The target is a SpoOB-type sensor kinase protein from Alicyclobacillus, possibly just one of its domains.

Target sequence: MPNGEPQPSPAAQFRTHRHDVLNELQLIRAYLQMERPAQAVAVVDRLSTWLQSLTTWQISAGAFGEQLMWTAAVCPHVLLDSFTCQIPPVDDVVEQFCRWLKMWNDELSIRGQRGRLCVTVDQSGFRIMCSDEEVVKRIDEWTGAYPDLDFVVNRW

Starting minibinder sequence: SSIRRIIEDLIQKVIVSYISFFLFAALEEDEKGEEDDDDLIEFVMDFIKEMYEILIEFFKKLN

The predicted pose of the binder on its target:
Amino acid sequence: MPNGEPQPSPAAQFRTHRHDVLNELQLIRAYLQMERPAQAVAVVDRLSTWLQSLTTWQISAGAFGEQLMWTAAVCPHVLLDSFTCQIPPVDDVVEQFCRWLKMWNDELSIRGQRGRLCVTVDQSGFRIMCSDEEVVKRIDEWTGAYPDLDFVVNRW
Amino acid sequence: SSIRRIIEDLIQKVIVSYISFFLFAALEEDEKGEEDDDDLIEFVMDFIKEMYEILIEFFKKLN
Repeated sequence: MPNGEPQPSPAAQFRTHRHDVLNELQLIRAYLQMERPAQAVAVVDRLSTWLQSLTTWQISAGAFGEQLMWTAAVCPHVLLDSFTCQIPPVDDVVEQFCRWLKMWNDELSIRGQRGRLCVTVDQSGFRIMCSDEEVVKRIDEWTGAYPDLDFVVNRW
Repeated sequence: SSIRRIIEDLIQKVIVSYISFFLFAALEEDEKGEEDDDDLIEFVMDFIKEMYEILIEFFKKLN
């Protein structure tokens, strides 16, 4: 049952984001020190891909409030491909989406995986397309837990 | 040579996307009023500087 937990402060969310980025940078440093440049490049590409995803969030969704931006910043396992807004989102639905996004990021983190995400916002709320490796197994549970989010099974 | 260009590209992404994204978001928090947002802005600025210094170090090591 998704009750809203208190949203962490922007400073707390930024501290979490900083920790995640520093971990990636230290890993790059370690691979360079070990003279393993191919592995260092892989980490650089991974970090660059995530930073590009955050830029996509800002460009396509930044007008809809800082809660979404700070939530995206603490979700390094979710890569946004697109965010298309047909109507302004309702605050309660945005809050619900942020809770789902954090939960999905945490599940991806446990599995050591990243997921790709496309979002369309329309009259029925957020329509969400995830990379579908695990989505098919979870979609009924998610639909029940996040009733204002519309999870769509699409192949990438 | 190719790793050097990849590190240069990362530095560009930090400057263009990260600074304008996170610093701008911290400034918007400050404009909302009564929070201690000078601390958040300083925190973001300090981290951007820290990231930049680390990335320059990587660039020098590939030299």

Every structure and binding outcome here is a computed prediction, and none has been measured.

## Design 1

Problem: How is the starting binder's predicted binding affected by D to Y at position 37, I to F at 41 and V to Q at 44?

Solution: Very negatively. No reliable pose emerges. In the binder's second helix, D37 and I41 have no steady target contact, while V44 rests on the target's F14. Polar glutamine may suit that aromatic ring poorly, though the mutations cannot be judged separately. The starting binder stays.

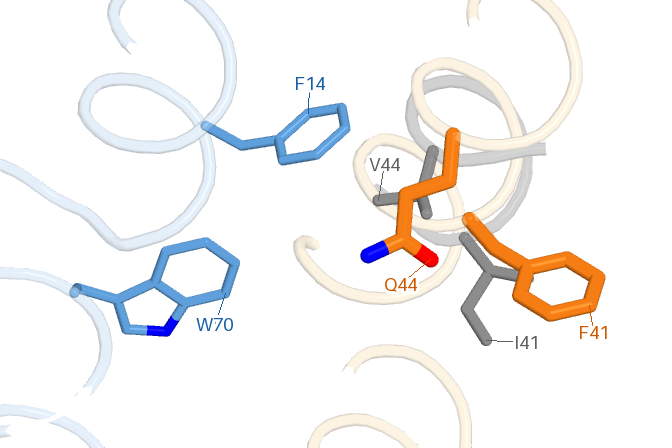
V to Q at 44 and I to F at 41 with target F14 and W70, showing old side chains in gray, new ones in orange and target residues in blue. These views use one predicted model apiece and draw its polar contacts as dashes; only those that persist from model to model count as bonds in the text.

## Design 2

Problem: Summarise the predicted consequence of I to A at position 6 with D to Y at 37.

Solution: Reduced binding. I6, in the binder's first helix, covers the target's V41 and V44, and alanine offers less hydrophobic surface. With no trustworthy pose, however, the blame cannot be placed on either mutation. Neither is kept.

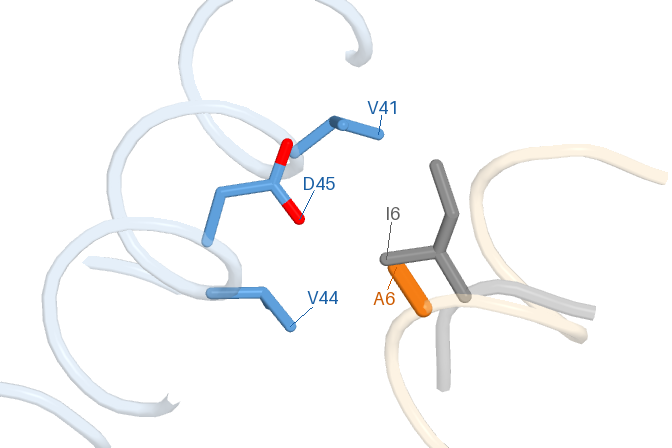
I to A at 6, with target V41, V44 and D45.

## Design 3

Problem: If we introduce S to P at position 2, I to A at 6 and I to L at 7, should we expect improvement?

Solution: Yes, a large improvement is expected. Binder P2 grazes target V41, while A6 keeps target V44 and L7 brushes it as I7 did. Binder I3 trades target P37 for L32 and A40, and binder K13 reaches target L51, although binder S17 loses its hydrogen bond to target T55. The first helix may be settling more snugly, but no mutation earns the credit alone. This becomes the best design so far, and all three carry forward.

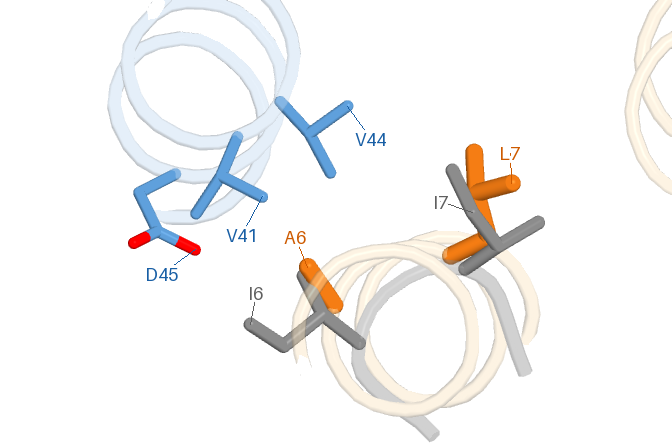
I to A at 6 and I to L at 7, with target V41, V44 and D45.

## Design 4

Problem: With L to R at position 7, F to Y at 21 and I to V at 54, would the best design so far lose grip?

Solution: Yes, its predicted grip loosens sharply, and no dependable pose remains. Binder F21 sits among target F14, L54, W70 and A73, where an added hydroxyl could be hard to bury. Arginine also brings charge near target V44, and valine shortens the reach toward target L25. All three are dropped.

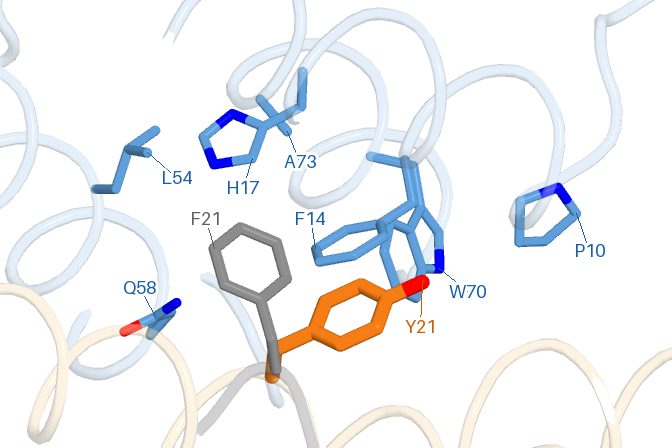
F to Y at 21, laid onto the earlier pose, with target F14, L54, W70 and A73.

## Design 5

Problem: Characterise the predicted outcome of I to M at position 54 with L to E at 55.

Solution: Severely impaired binding. The complex becomes too uncertain to read. Beforehand, binder I54 leans on target L25 and binder L55 skims it. A flexible methionine and a charged glutamate plausibly match that hydrophobic spot less well. The pair is discarded.

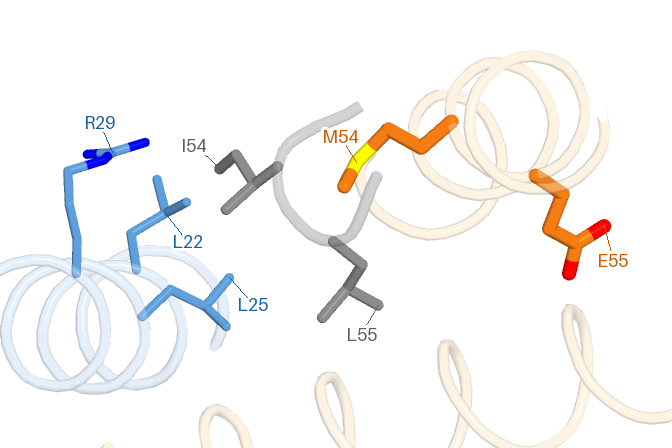
I to M at 54 and L to E at 55, laid onto the earlier pose, with target L22, L25 and R29.

## Design 6

Problem: Suppose A to I at position 6, D to F at 9 and E to I at 50 are introduced. What happens to binding?

Solution: It is predicted to weaken greatly, with no credible pose. Isoleucine cannot preserve binder E50's salt bridge to target R18. The other mutations add bulk beside target V44 and S48, which might crowd the first helix. None is retained.

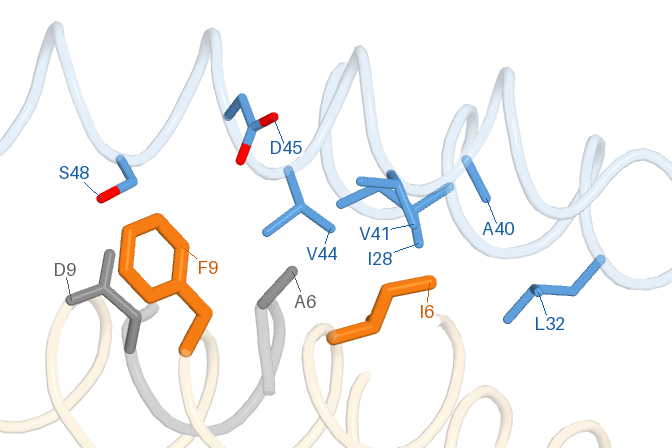
A to I at 6 and D to F at 9, with target V41, V44, D45 and S48.

## Design 7

Problem: How is predicted binding affected by F to Y at position 24, L to V at 40 and V to I at 44?

Solution: Very negatively. Binder Y24 keeps target M69 but loses Q58 and G62. Binder V40 leaves target P10, A11 and W70 for R18, and binder I44 comes away from target F14. These conservative mutations together appear to shift the whole pose. The best design so far stands.

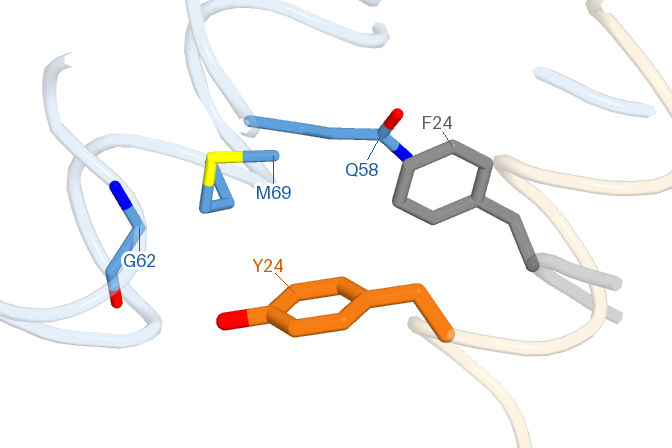
F to Y at 24, with the old binder laid onto the new pose, beside target Q58, G62 and M69.

## Design 8

Problem: Summarise the predicted consequence of L to I at position 27, E to D at 28 and F to L at 58.

Solution: Reduced binding. Binder F58 spans target L25, I28, R29 and L32, whereas the smaller leucine reaches only R29. Binder D28 loses glutamate's hydrogen bond to target W70 and its contact with P10, yet stays near the like-charged E66. Binder I27 loses a marginal touch on E66. Shorter reach probably costs the design, which is set aside.

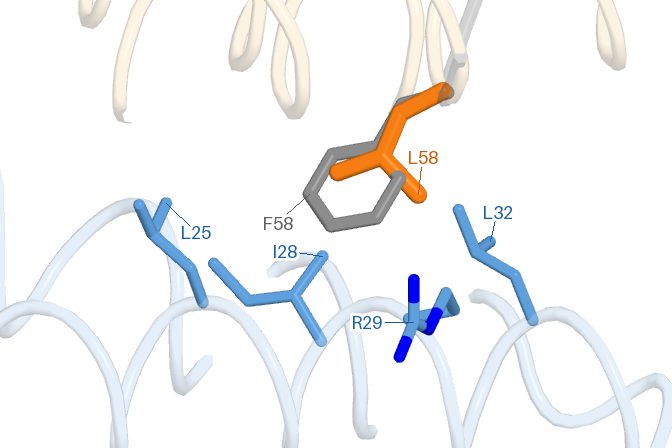
F to L at 58, with target L25, I28, R29 and L32.

## Design 9

Problem: If we introduce V to S at position 16 and L to E at 40, should we expect improvement?

Solution: No, expect a steep decline. Binder S16 grazes target T55 and Q58 just as valine does. Binder E40, however, gives up leucine's contacts with target P10, A11 and W70 and puts negative charge near E66, making it the likelier cause. Both mutations are left behind.

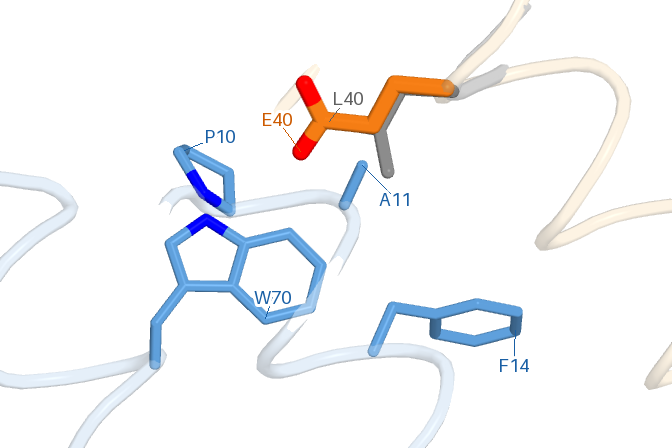
L to E at 40, with target P10, A11, F14 and W70.

## Design 10

Problem: With L to G at position 40, F to W at 43 and F to W at 58, would the binder lose grip?

Solution: Yes, its modelled grip loosens greatly. Binder G40 has no side chain to engage the target. Binder W43 keeps target F14 but swaps R15 for A11, and binder W58 misses target L32. The salt bridge from binder E57 to target R29 also breaks. Larger rings apparently do not offset these losses, and nothing carries forward.

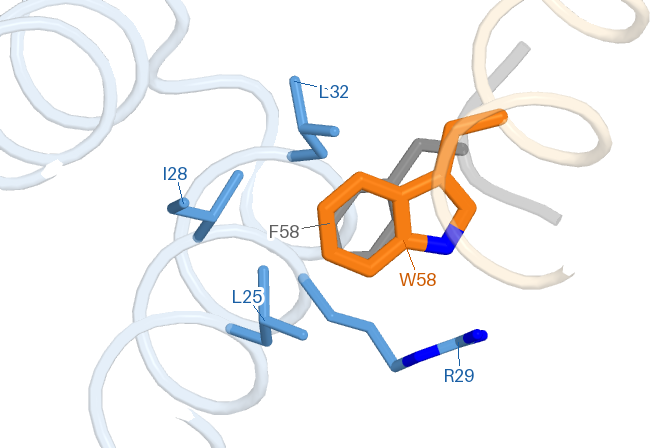
F to W at 58, with target L25, I28, R29 and L32.

## Design 11

Problem: Characterise the predicted outcome of F to A at position 43 with F to L at 47.

Solution: Badly impaired binding. No convincing pose survives. The binder's F43 covers target F14 and R15, and its F47 covers target F14, R18, V21 and L22. Removing both rings probably hollows out the middle of the interface. The phenylalanines stay.

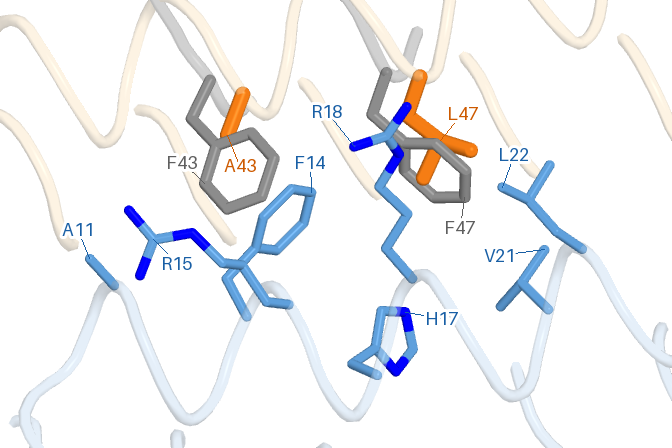
F to A at 43 and F to L at 47, with target F14, R15, R18, V21 and L22.

## Design 12

Problem: Suppose S to A at position 17 and S to N at 20 are introduced. What happens to binding?

Solution: It is predicted to improve. Binder N20 keeps serine's contact with target Q58 and adds a hydrogen bond, a natural pairing of amides. Binder A17 preserves a backbone hydrogen bond to Q58, and alanine generally favors helices. Binder V16 also settles against target T55. Either mutation may contribute, and both carry forward in the new best design so far.

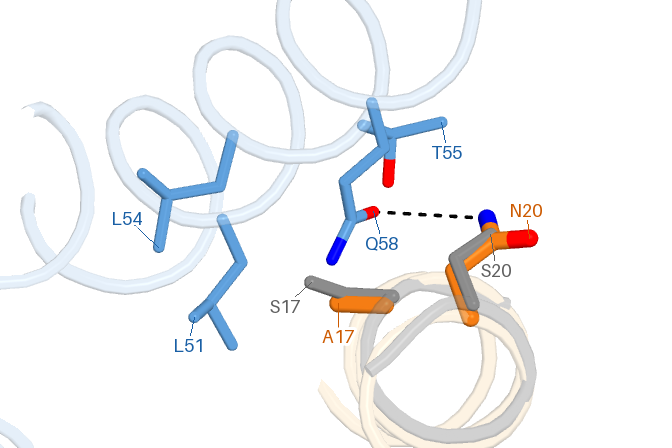
S to A at 17 and S to N at 20, with target L51, L54, T55 and Q58.

## Design 13

Problem: How is predicted binding affected by P to V at position 2, V to S at 14 and F to Y at 24?

Solution: It isn't, really. Binder V2 meets target V41 more fully, but binder A6 loses it, and position 14 still only skims target L51. Binder Y24 gains a hydrogen bond to the backbone of target Q58 while losing W70. Gains and losses may cancel, and tyrosine alone seems unlikely to explain design 7. These mutations are not adopted.

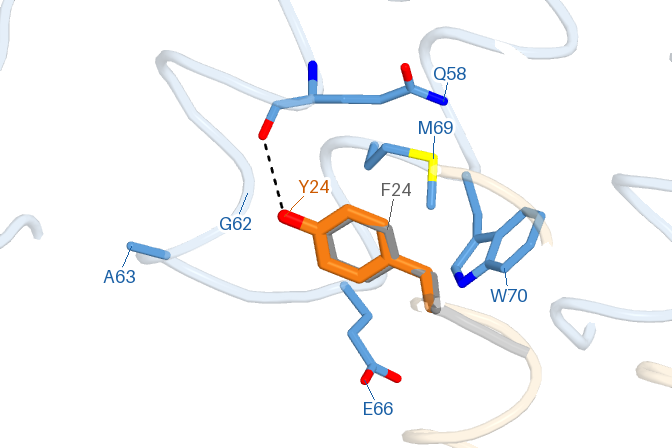
F to Y at 24, with target Q58, G62, E66, M69 and W70.

## Design 14

Problem: Summarise the predicted consequence of L to A at position 40 with I to F at 41.

Solution: Greatly reduced binding. Binder A40 loses target P10 and A11 and scarcely reaches W70, while position 41 still makes no steady contact. This again suggests that position 40 needs leucine's hydrophobic reach. The variant is dropped.

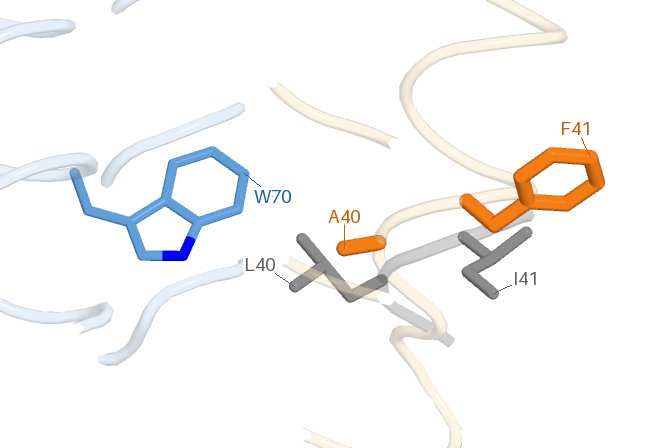
L to A at 40 and I to F at 41, with the old binder laid onto the new pose, beside target W70.

## Design 15

Problem: If we introduce I to L at position 3 and I to G at 54, should we expect improvement?

Solution: No, expect a large decline. Binder L3 keeps target L32 and V41 but loses A40. Binder G54 abandons target L25, and although binder M51 now contacts it, glycine may leave a cavity and destabilise the helix. Both isoleucines stay.

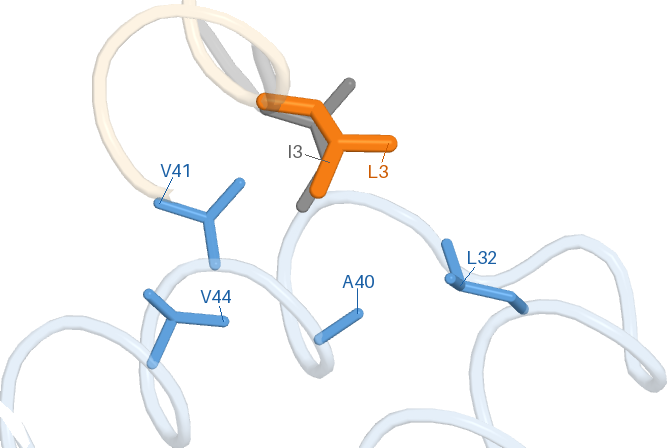
I to L at 3, with target L32, A40, V41 and V44.

## Design 16

Problem: With D to E at position 36 and D to Y at 37, would the binder lose grip?

Solution: No, its predicted grip stays about the same. Neither aspartate holds a steady target contact. Binder E36 now brushes target S9 and P10, while binder Y37 rests on P10 and hydrogen-bonds to E66. The contacts do not explain why this brings no gain. Neither mutation is kept.

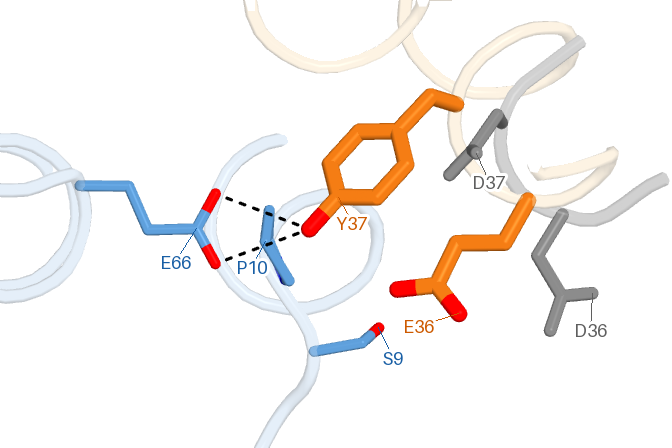
D to E at 36 and D to Y at 37, with target S9, P10 and E66.

## What the target wants

The best overall is design 12, predicted to bind far better than the start. It carries S to P at position 2, I to A at 6, I to L at 7, S to A at 17 and S to N at 20.

Final sequence: SPIRRALEDLIQKVIVAYINFFLFAALEEDEKGEEDDDDLIEFVMDFIKEMYEILIEFFKKLN

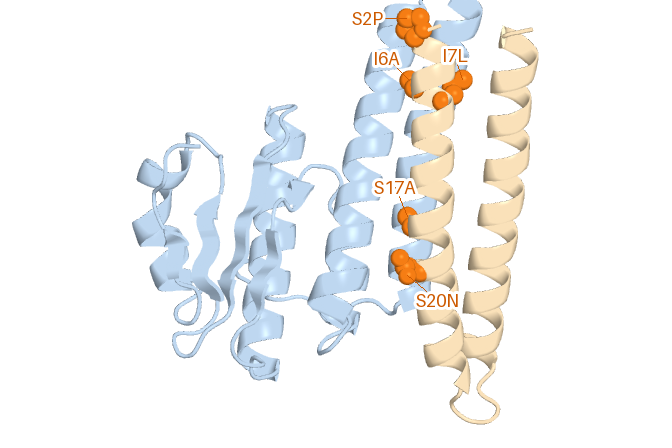
The final complex, with the target pale blue, the binder pale orange and side chains that differ from the start as orange spheres.

The predictions favor a broad hydrophobic face across both binder helices, although mutations always come in groups, so individual preferences are inferred. In the first helix, binder I3, a small A6, L7 and L10 cover the target patch of L32, A40, V41, V44 and L47. Binder Y18, F21 and F24 supply aromatic rings along target F14, H17, M69 and W70, with tyrosine apparently tolerated at 24.

In the second helix, the predictions favor leucine at 40 against target P10, A11 and W70, valine at 44 and phenylalanines at 43 and 47 around target F14, and isoleucine at 54 and phenylalanine at 58 over target L25. Polar residues complete the fit: binder N20 hydrogen-bonds to target Q58, and binder E50 and E57 pair with target R18 and R29.

The predictions argue against shrinking these hydrophobic anchors, putting polar or charged groups in their place, or adding negative charge near target E66. Even similar substitutes at binder positions 40, 54 and 58 appear only in designs predicted to bind more weakly.